Student: The target is a bacterial DUF1232 domain-containing protein: MAQNITIKFALEEDDVAYFRKIFRNARKHAAELEEKEIVGSVQALIERVRKTRKTPHFVREAVRVLEDLLNMLQDEDYDLPKAPRGEVLGALAYFANPHDLIPDQIPGLGFLDDAIMIKILEDEFRQELWGYRQFVKFRSGAEQRPWTQIAKSRLPERLAERRRKIRQDVDRKKKERRFVWW

The starting minibinder is: SNNMTPEEKRKLIEEYLEELKKLAEKIMKEGTEKEKKEAKSILRKARAFANLQTNLNDIIEVLEIAIKYLQ

Co-folded model of the target and the binder:
Amino acid sequence: MAQNITIKFALEEDDVAYFRKIFRNARKHAAELEEKEIVGSVQALIERVRKTRKTPHFVREAVRVLEDLLNMLQDEDYDLPKAPRGEVLGALAYFANPHDLIPDQIPGLGFLDDAIMIKILEDEFRQELWGYRQFVKFRSGAEQRPWTQIAKSRLPERLAERRRKIRQDVDRKKKERRFVWW
Amino acid sequence: SNNMTPEEKRKLIEEYLEELKKLAEKIMKEGTEKEKKEAKSILRKARAFANLQTNLNDIIEVLEIAIKYLQ
Repeated sequence: MAQNITIKFALEEDDVAYFRKIFRNARKHAAELEEKEIVGSVQALIERVRKTRKTPHFVREAVRVLEDLLNMLQDEDYDLPKAPRGEVLGALAYFANPHDLIPDQIPGLGFLDDAIMIKILEDEFRQELWGYRQFVKFRSGAEQRPWTQIAKSRLPERLAERRRKIRQDVDRKKKERRFVWW
Repeated sequence: SNNMTPEEKRKLIEEYLEELKKLAEKIMKEGTEKEKKEAKSILRKARAFANLQTNLNDIIEVLEIAIKYLQ
């Protein structure tokens, strides 16, 4: 019983495969959508969750992932390169299309489809999200330090150097992940 | 909860998944077509979430909400 429960719990993959297929199909149609449509749809979902009272923890965590992905796309200081930018936009295209949802009147269950898809996104973009969060931490620390006029004038150069180093680290981690995971 | 070990949480999750399955099966036997469709959807989604999520407390939260909804 206990051995089978653990193995069965880990082997409920056909349920996940169903949602991965839906996700993959939405990505195929991403080229038909404008960036502003995709971003607008994700923003509307985030706002709908924010207007919902007594939001479950799993929903709040899912929204944080979406917010980080949107912020990363729109952060001109981070200047996400074209290739990862296209990957993120393509993956977010799922949220631009109508979904067959559990009734939205129950906030926790109404977002379960979205939370599932957001977990798939989080796993796929784990290294990109790590890199962006590192950049945000660096920028916040640099902005809070006492400033001379000279130190302030160099902030753009410092941010550019930091994002370049982070990009190298992210790309390395993504290569290492593919080696470990396959 | 903070008082449970990860192993105890996994056992609770498996008990909740079994309870949710039984509730869905009852609805499949006795429910309207709308209720049947909804129960199948909730069960599939709860199982998918449980397999994707690493935070055991979030899995427990989803299952408790789903069980309460189908009761």

Tutor: All structures and changes in binding here are computed, not measured.

Student: Is the variant with E14D, F49M, N51Y and E61L predicted to bind more strongly than the start?

Tutor: No, more weakly, so the start remains the reference. In the binder's second helix, F49 rests against target F58, L112 and I116, while methionine reaches only F58. Y51 trades target V16 for L11, L61 loses hydrogen bonds to the target backbone, and position 14 still just grazes target F9. The binder also moves, and no single change can be blamed.

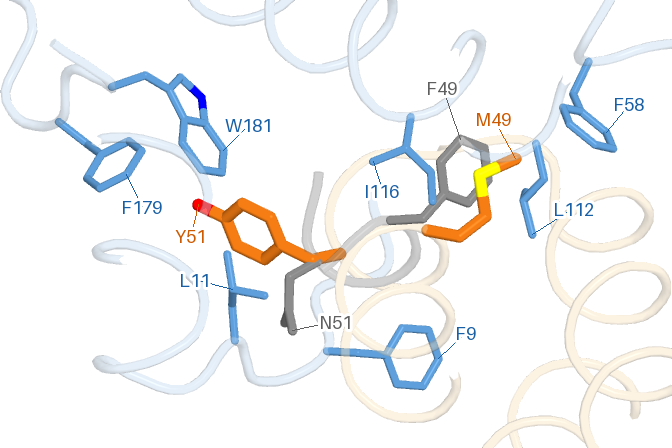
N51Y and F49M near target L11, F58, L112 and I116, with old side chains gray, new ones orange and target residues blue. These views use one predicted model apiece and draw its polar contacts as dashes; only those that persist from model to model count as bonds in the text.

Student: Would Y69F alter predicted binding?

Tutor: Yes, it strengthens it, and this becomes the reference. Without its hydroxyl, the ring near the end of the third helix moves from target I106 to L109, and binder F49 picks up target A115. This greasy target loop probably suits a wholly nonpolar ring.

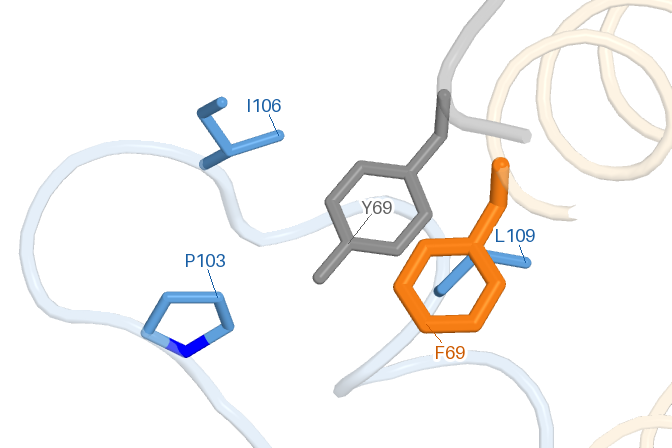
Y69F beside target P103, I106 and L109.

Student: Is the binder improved by R10V, I13F, L17V and V62I?

Tutor: It appears not; predicted binding worsens. In the first helix, V10 brushes target I5, F13 adds I5 to its contact with target F9, and V17 keeps F9. I62 meets target F58 and L112 just as valine does. Binder F49 slips off target L112, which may matter, but the contacts give no clear cause.

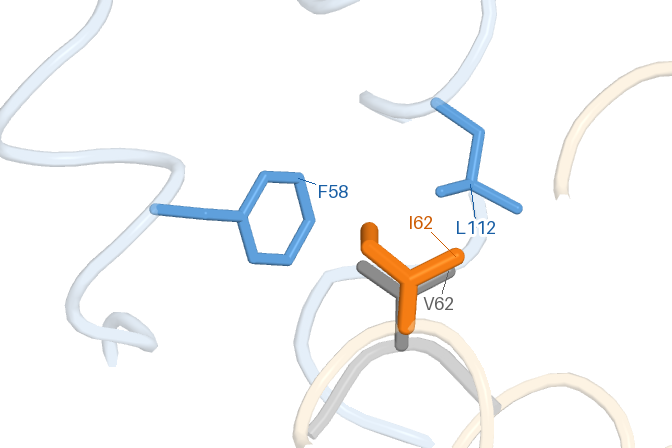
V62I beside target F58 and L112.

Student: How would binding shift with R47K?

Tutor: It is predicted to weaken. From the second helix, arginine forms salt bridges with target E12 and D15. Lysine keeps the charge but, perhaps lacking arginine's broad tip, bridges only D15. The binder also resettles, pulling its K45 and F49 away from target L112.

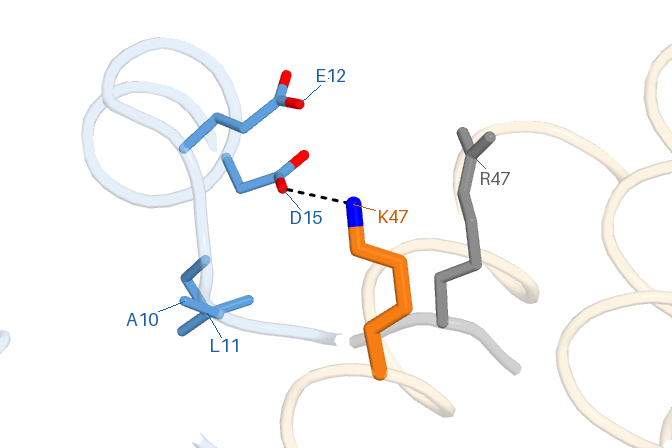
R47K near target E12 and D15.

Student: Claim: the variant with I13V, A48L, L52R and F69I binds about as well as the reference. True or false?

Tutor: False; it is predicted to bind far worse. V13 keeps target F9, L48 reaches into target L11, F19, I120 and W181, and I69 swaps target L109 for L112. R52 gives up leucine's contacts with target V16, K119 and I120, gaining salt bridges to D123 and E124 but sitting near the positive R177. That trade may be costly, though it is not isolated and the whole binder shifts.

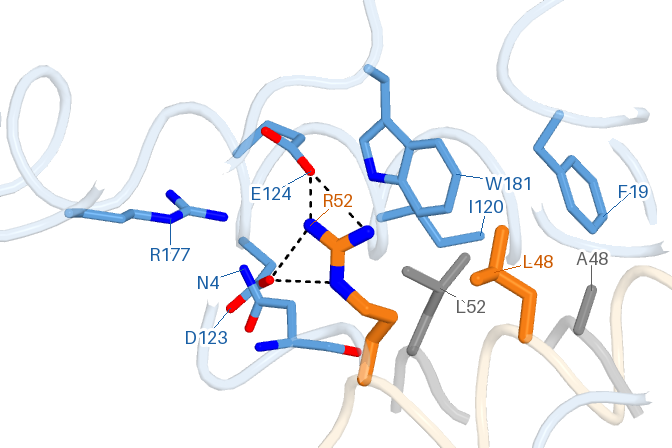
L52R and A48L near target F19, I120, D123, E124, R177 and W181.

Student: Good or bad for binding: E14L?

Tutor: Neither, by the prediction, so the reference stays. This first-helix position exchanges target F9 for I7, apparently one peripheral contact for another.

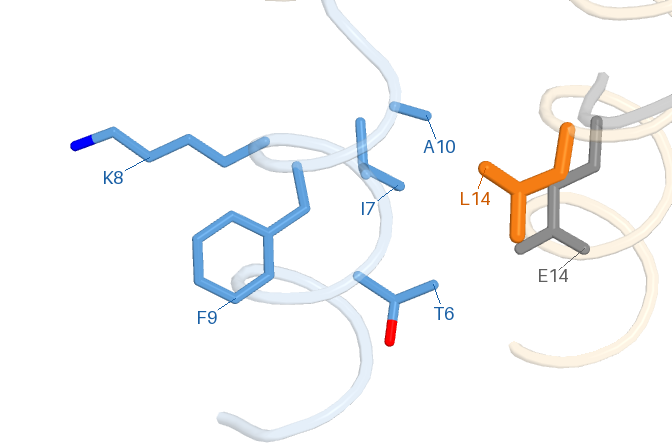
E14L near target I7 and F9.

Student: Is the variant combining E14L and R47K a stronger binder?

Tutor: No, it is predicted to be far weaker. L14 again meets target I7, and K47 touches target F9 and bridges D15 but not E12. The binder shifts, with its K45 and F49 again leaving target L112. Why the pair fares worse than R47K alone is unclear from the contacts.

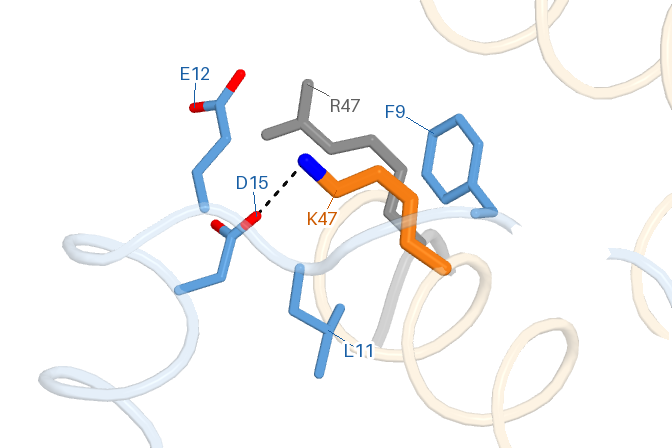
R47K near target F9, L11, E12 and D15.

Student: Would I13V, R44F, E61Q and F69M leave binding any different?

Tutor: Yes, much weaker in the prediction. In the second helix, F44 keeps arginine's contacts with target D15, Y18 and F19 but cannot form its salt bridge to D15. Binder K45 loses target F19 and R47 its own D15 bridge, so this acidic spot plausibly goes unsatisfied. Q61 also loses hydrogen bonds to the target backbone, V13 moves to target I7, and M69 to target P107 and G108, so the cause may be shared.

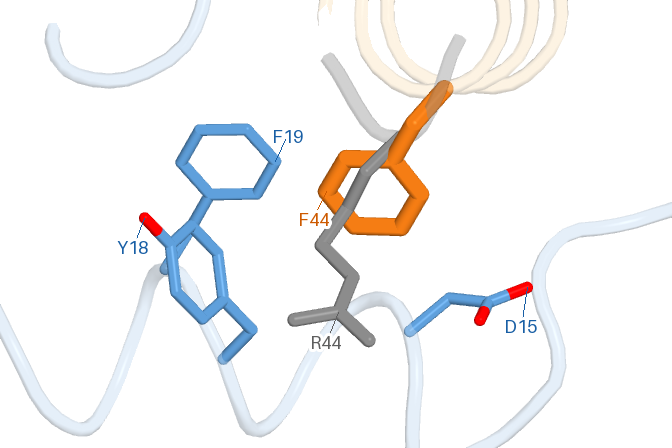
R44F against target D15, Y18 and F19.

Student: Is the binder improved by E14L, R47K, N51M and Q53F?

Tutor: It appears so; predicted binding strengthens, and this becomes the reference. N51 and Q53 only skim the target. With the binder repositioned, M51 lies against target L11 and W181, and F53, in the loop after the second helix, meets target F58, A115 and K119. K47 bridges target D15 and touches F9 and L11, while L14 makes no lasting contact. Since E14L with R47K fares badly without them, N51M and Q53F jointly earn the credit, probably by burying nonpolar surface.

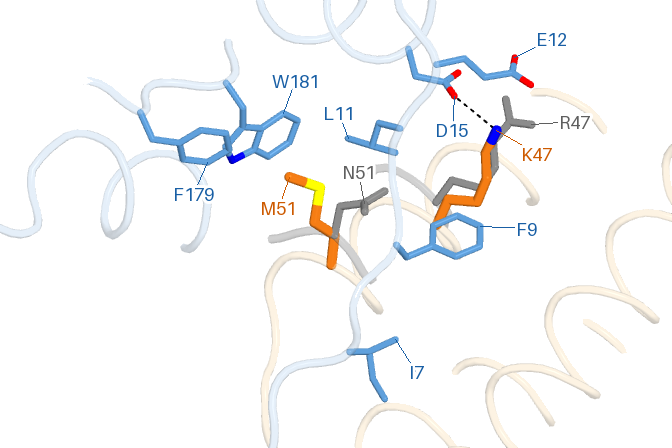
R47K and N51M near target F9, L11, D15 and W181.

Student: How would binding shift with L52I and F69Y?

Tutor: It would likely weaken. Isoleucine branches nearer the backbone, and it trades leucine's contacts with target I120 and W181 for V16 and I116. Binder M51 loses W181 too, and R44 loses its bridge to target D15. Position 69 touches target I106 and P107 with either ring, though the restored hydroxyl may also contribute.

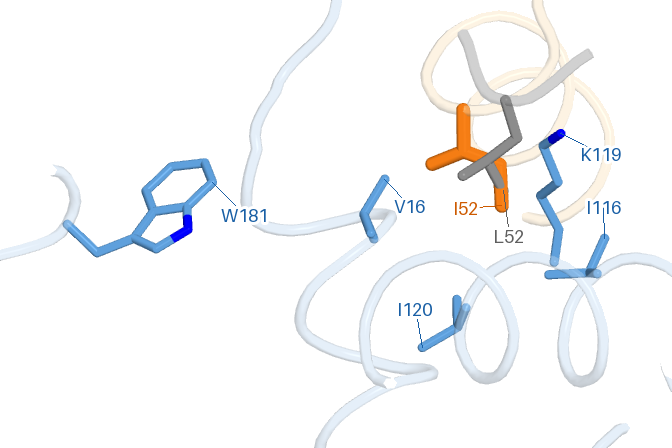
L52I among target V16, I116, K119, I120 and W181.

Student: Claim: adding A48V and A66M leaves binding about equal. True or false?

Tutor: False; the variant is predicted to bind better and becomes the reference. In the second helix, A48 touches only target F19, whereas valine also reaches L11 and I120. In the third, methionine extends to target L109, where alanine merely grazes I106. Binder K45 also gains a salt bridge to target D104. Both changes plausibly fill nonpolar gaps, but their shares cannot be separated.

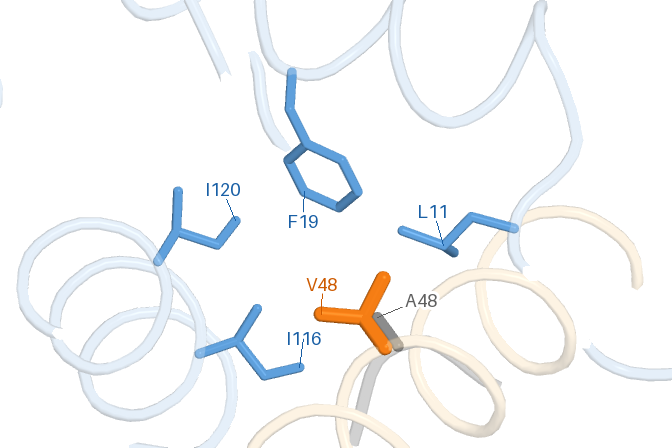
A48V among target L11, F19, I116 and I120.

Student: Good or bad for binding: F49Y?

Tutor: Bad, with a large predicted loss. The ring still meets target F58 and L112, but binder K45 loses its bridge to target D104. The likely problem is a polar hydroxyl in a hydrophobic spot, where shedding water is costly.

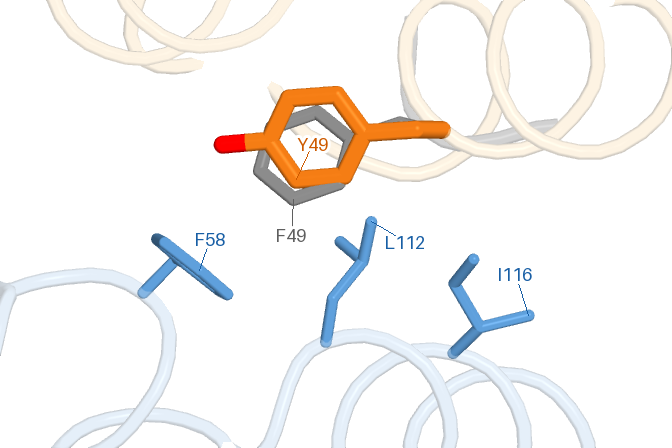
F49Y beside target F58, L112 and I116.

Student: Is the variant with E18D and F49M a stronger binder?

Tutor: No, it is predicted to be weaker. Position 18, in the first helix, has no stable target contact either way. M49 lets go of target F58 and L112, and the bridge from binder K45 to target D104 disappears. Binder F53 and V62 pick up L112, but apparently cannot replace the ring. F49M is the likelier cause, though it is not tested alone.

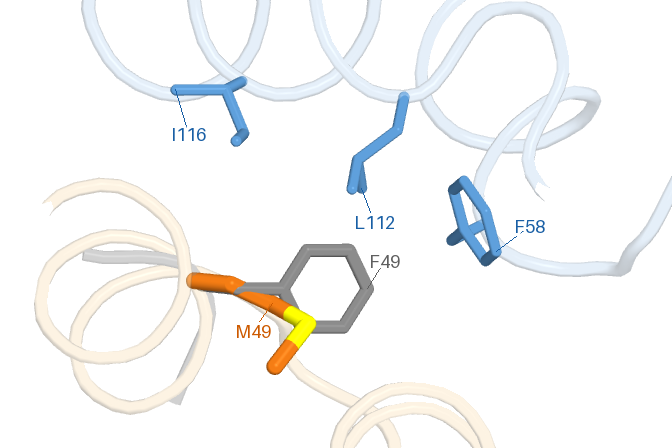
F49M near target F58, L112 and I116.

Student: Would D58L and M66I change how well it binds?

Tutor: Yes, it is predicted to bind far more weakly. Binder D58, early in the third helix, hydrogen-bonds to target H57. Leucine removes a close approach to the like-charged target E61, but loses that bond and touches only target F58. I66 keeps target L109. The binder shifts, its R44 and K45 losing bridges to target D14 and D104 respectively. The hydrogen bond may hold it in place, although M66I could contribute.

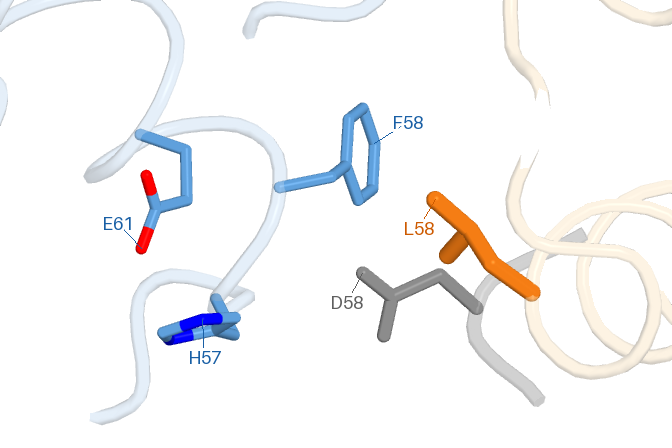
D58L near target H57, F58 and E61.

Student: Is the binder improved by K47L and F69Y?

Tutor: It appears not; predicted binding worsens. L47 touches target F9 and A10 but cannot make lysine's salt bridge to D15. Binder V48 loses target L11 and I120, and R44 its bridge to target D14. Y69 keeps phenylalanine's contacts with target I106 and P107. Both the lost charge and the added hydroxyl are plausible causes.

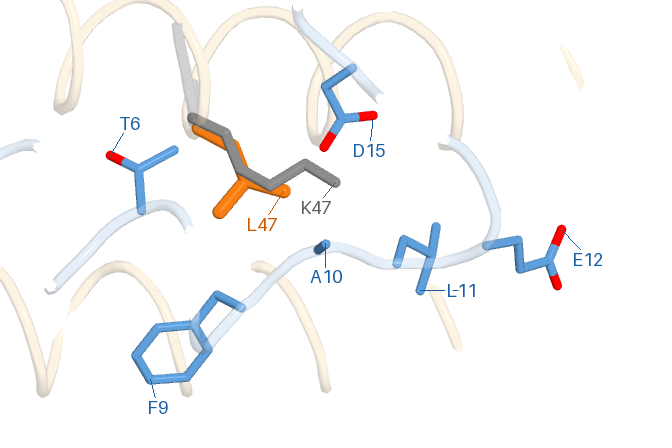
K47L near target F9, A10 and D15.

Student: Which design is best overall?

Tutor: The reference reached with A48V and A66M, which also carries Y69F, E14L, R47K, N51M and Q53F. It is predicted to bind far better than the start, and its interface is modelled with confidence.

Its sequence is: SNNMTPEEKRKLILEYLEELKKLAEKIMKEGTEKEKKEAKSILRKAKVFAMLFTNLNDIIEVLEIMIKFLQ

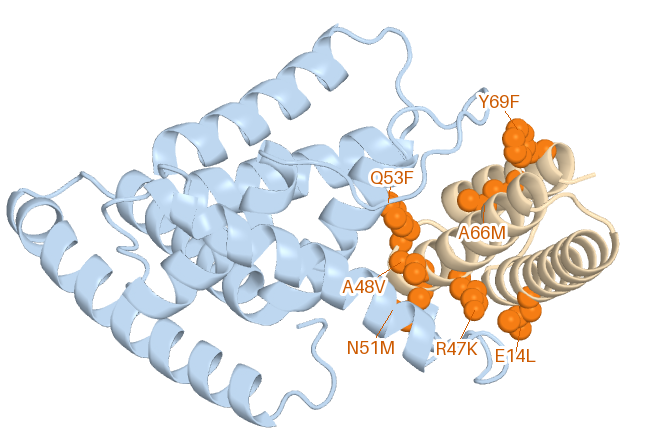
The whole final complex, with the target pale blue, the binder pale orange and side chains that differ from the start as orange spheres.

Student: What does this target want from a binder?

Tutor: The predictions favor a nonpolar core supplied by the binder's second helix and following loop. V48 meets target L11, F19 and I120, while M51 and L52 cover target W181. F49 and F53 flank target F58, with the former also reaching L112 and the latter A115, I116 and K119. From the third helix, V62, I65 and M66 cover target L109, and F69 meets target I106 and P107.

Around that core, they favor positive charges: binder R44 for target D14 and D15, K47 for D15, and K45 for target D104 and D113. Binder D58 supplies a hydrogen bond to target H57.

They disfavor tyrosine at binder positions 49 and 69, and lysine at 47 without the accompanying changes at 51 and 53. Less certainly, since these changes come in groups, they argue against methionine at 49, arginine or isoleucine at 52, and nonpolar replacements at 44, 47 and 58.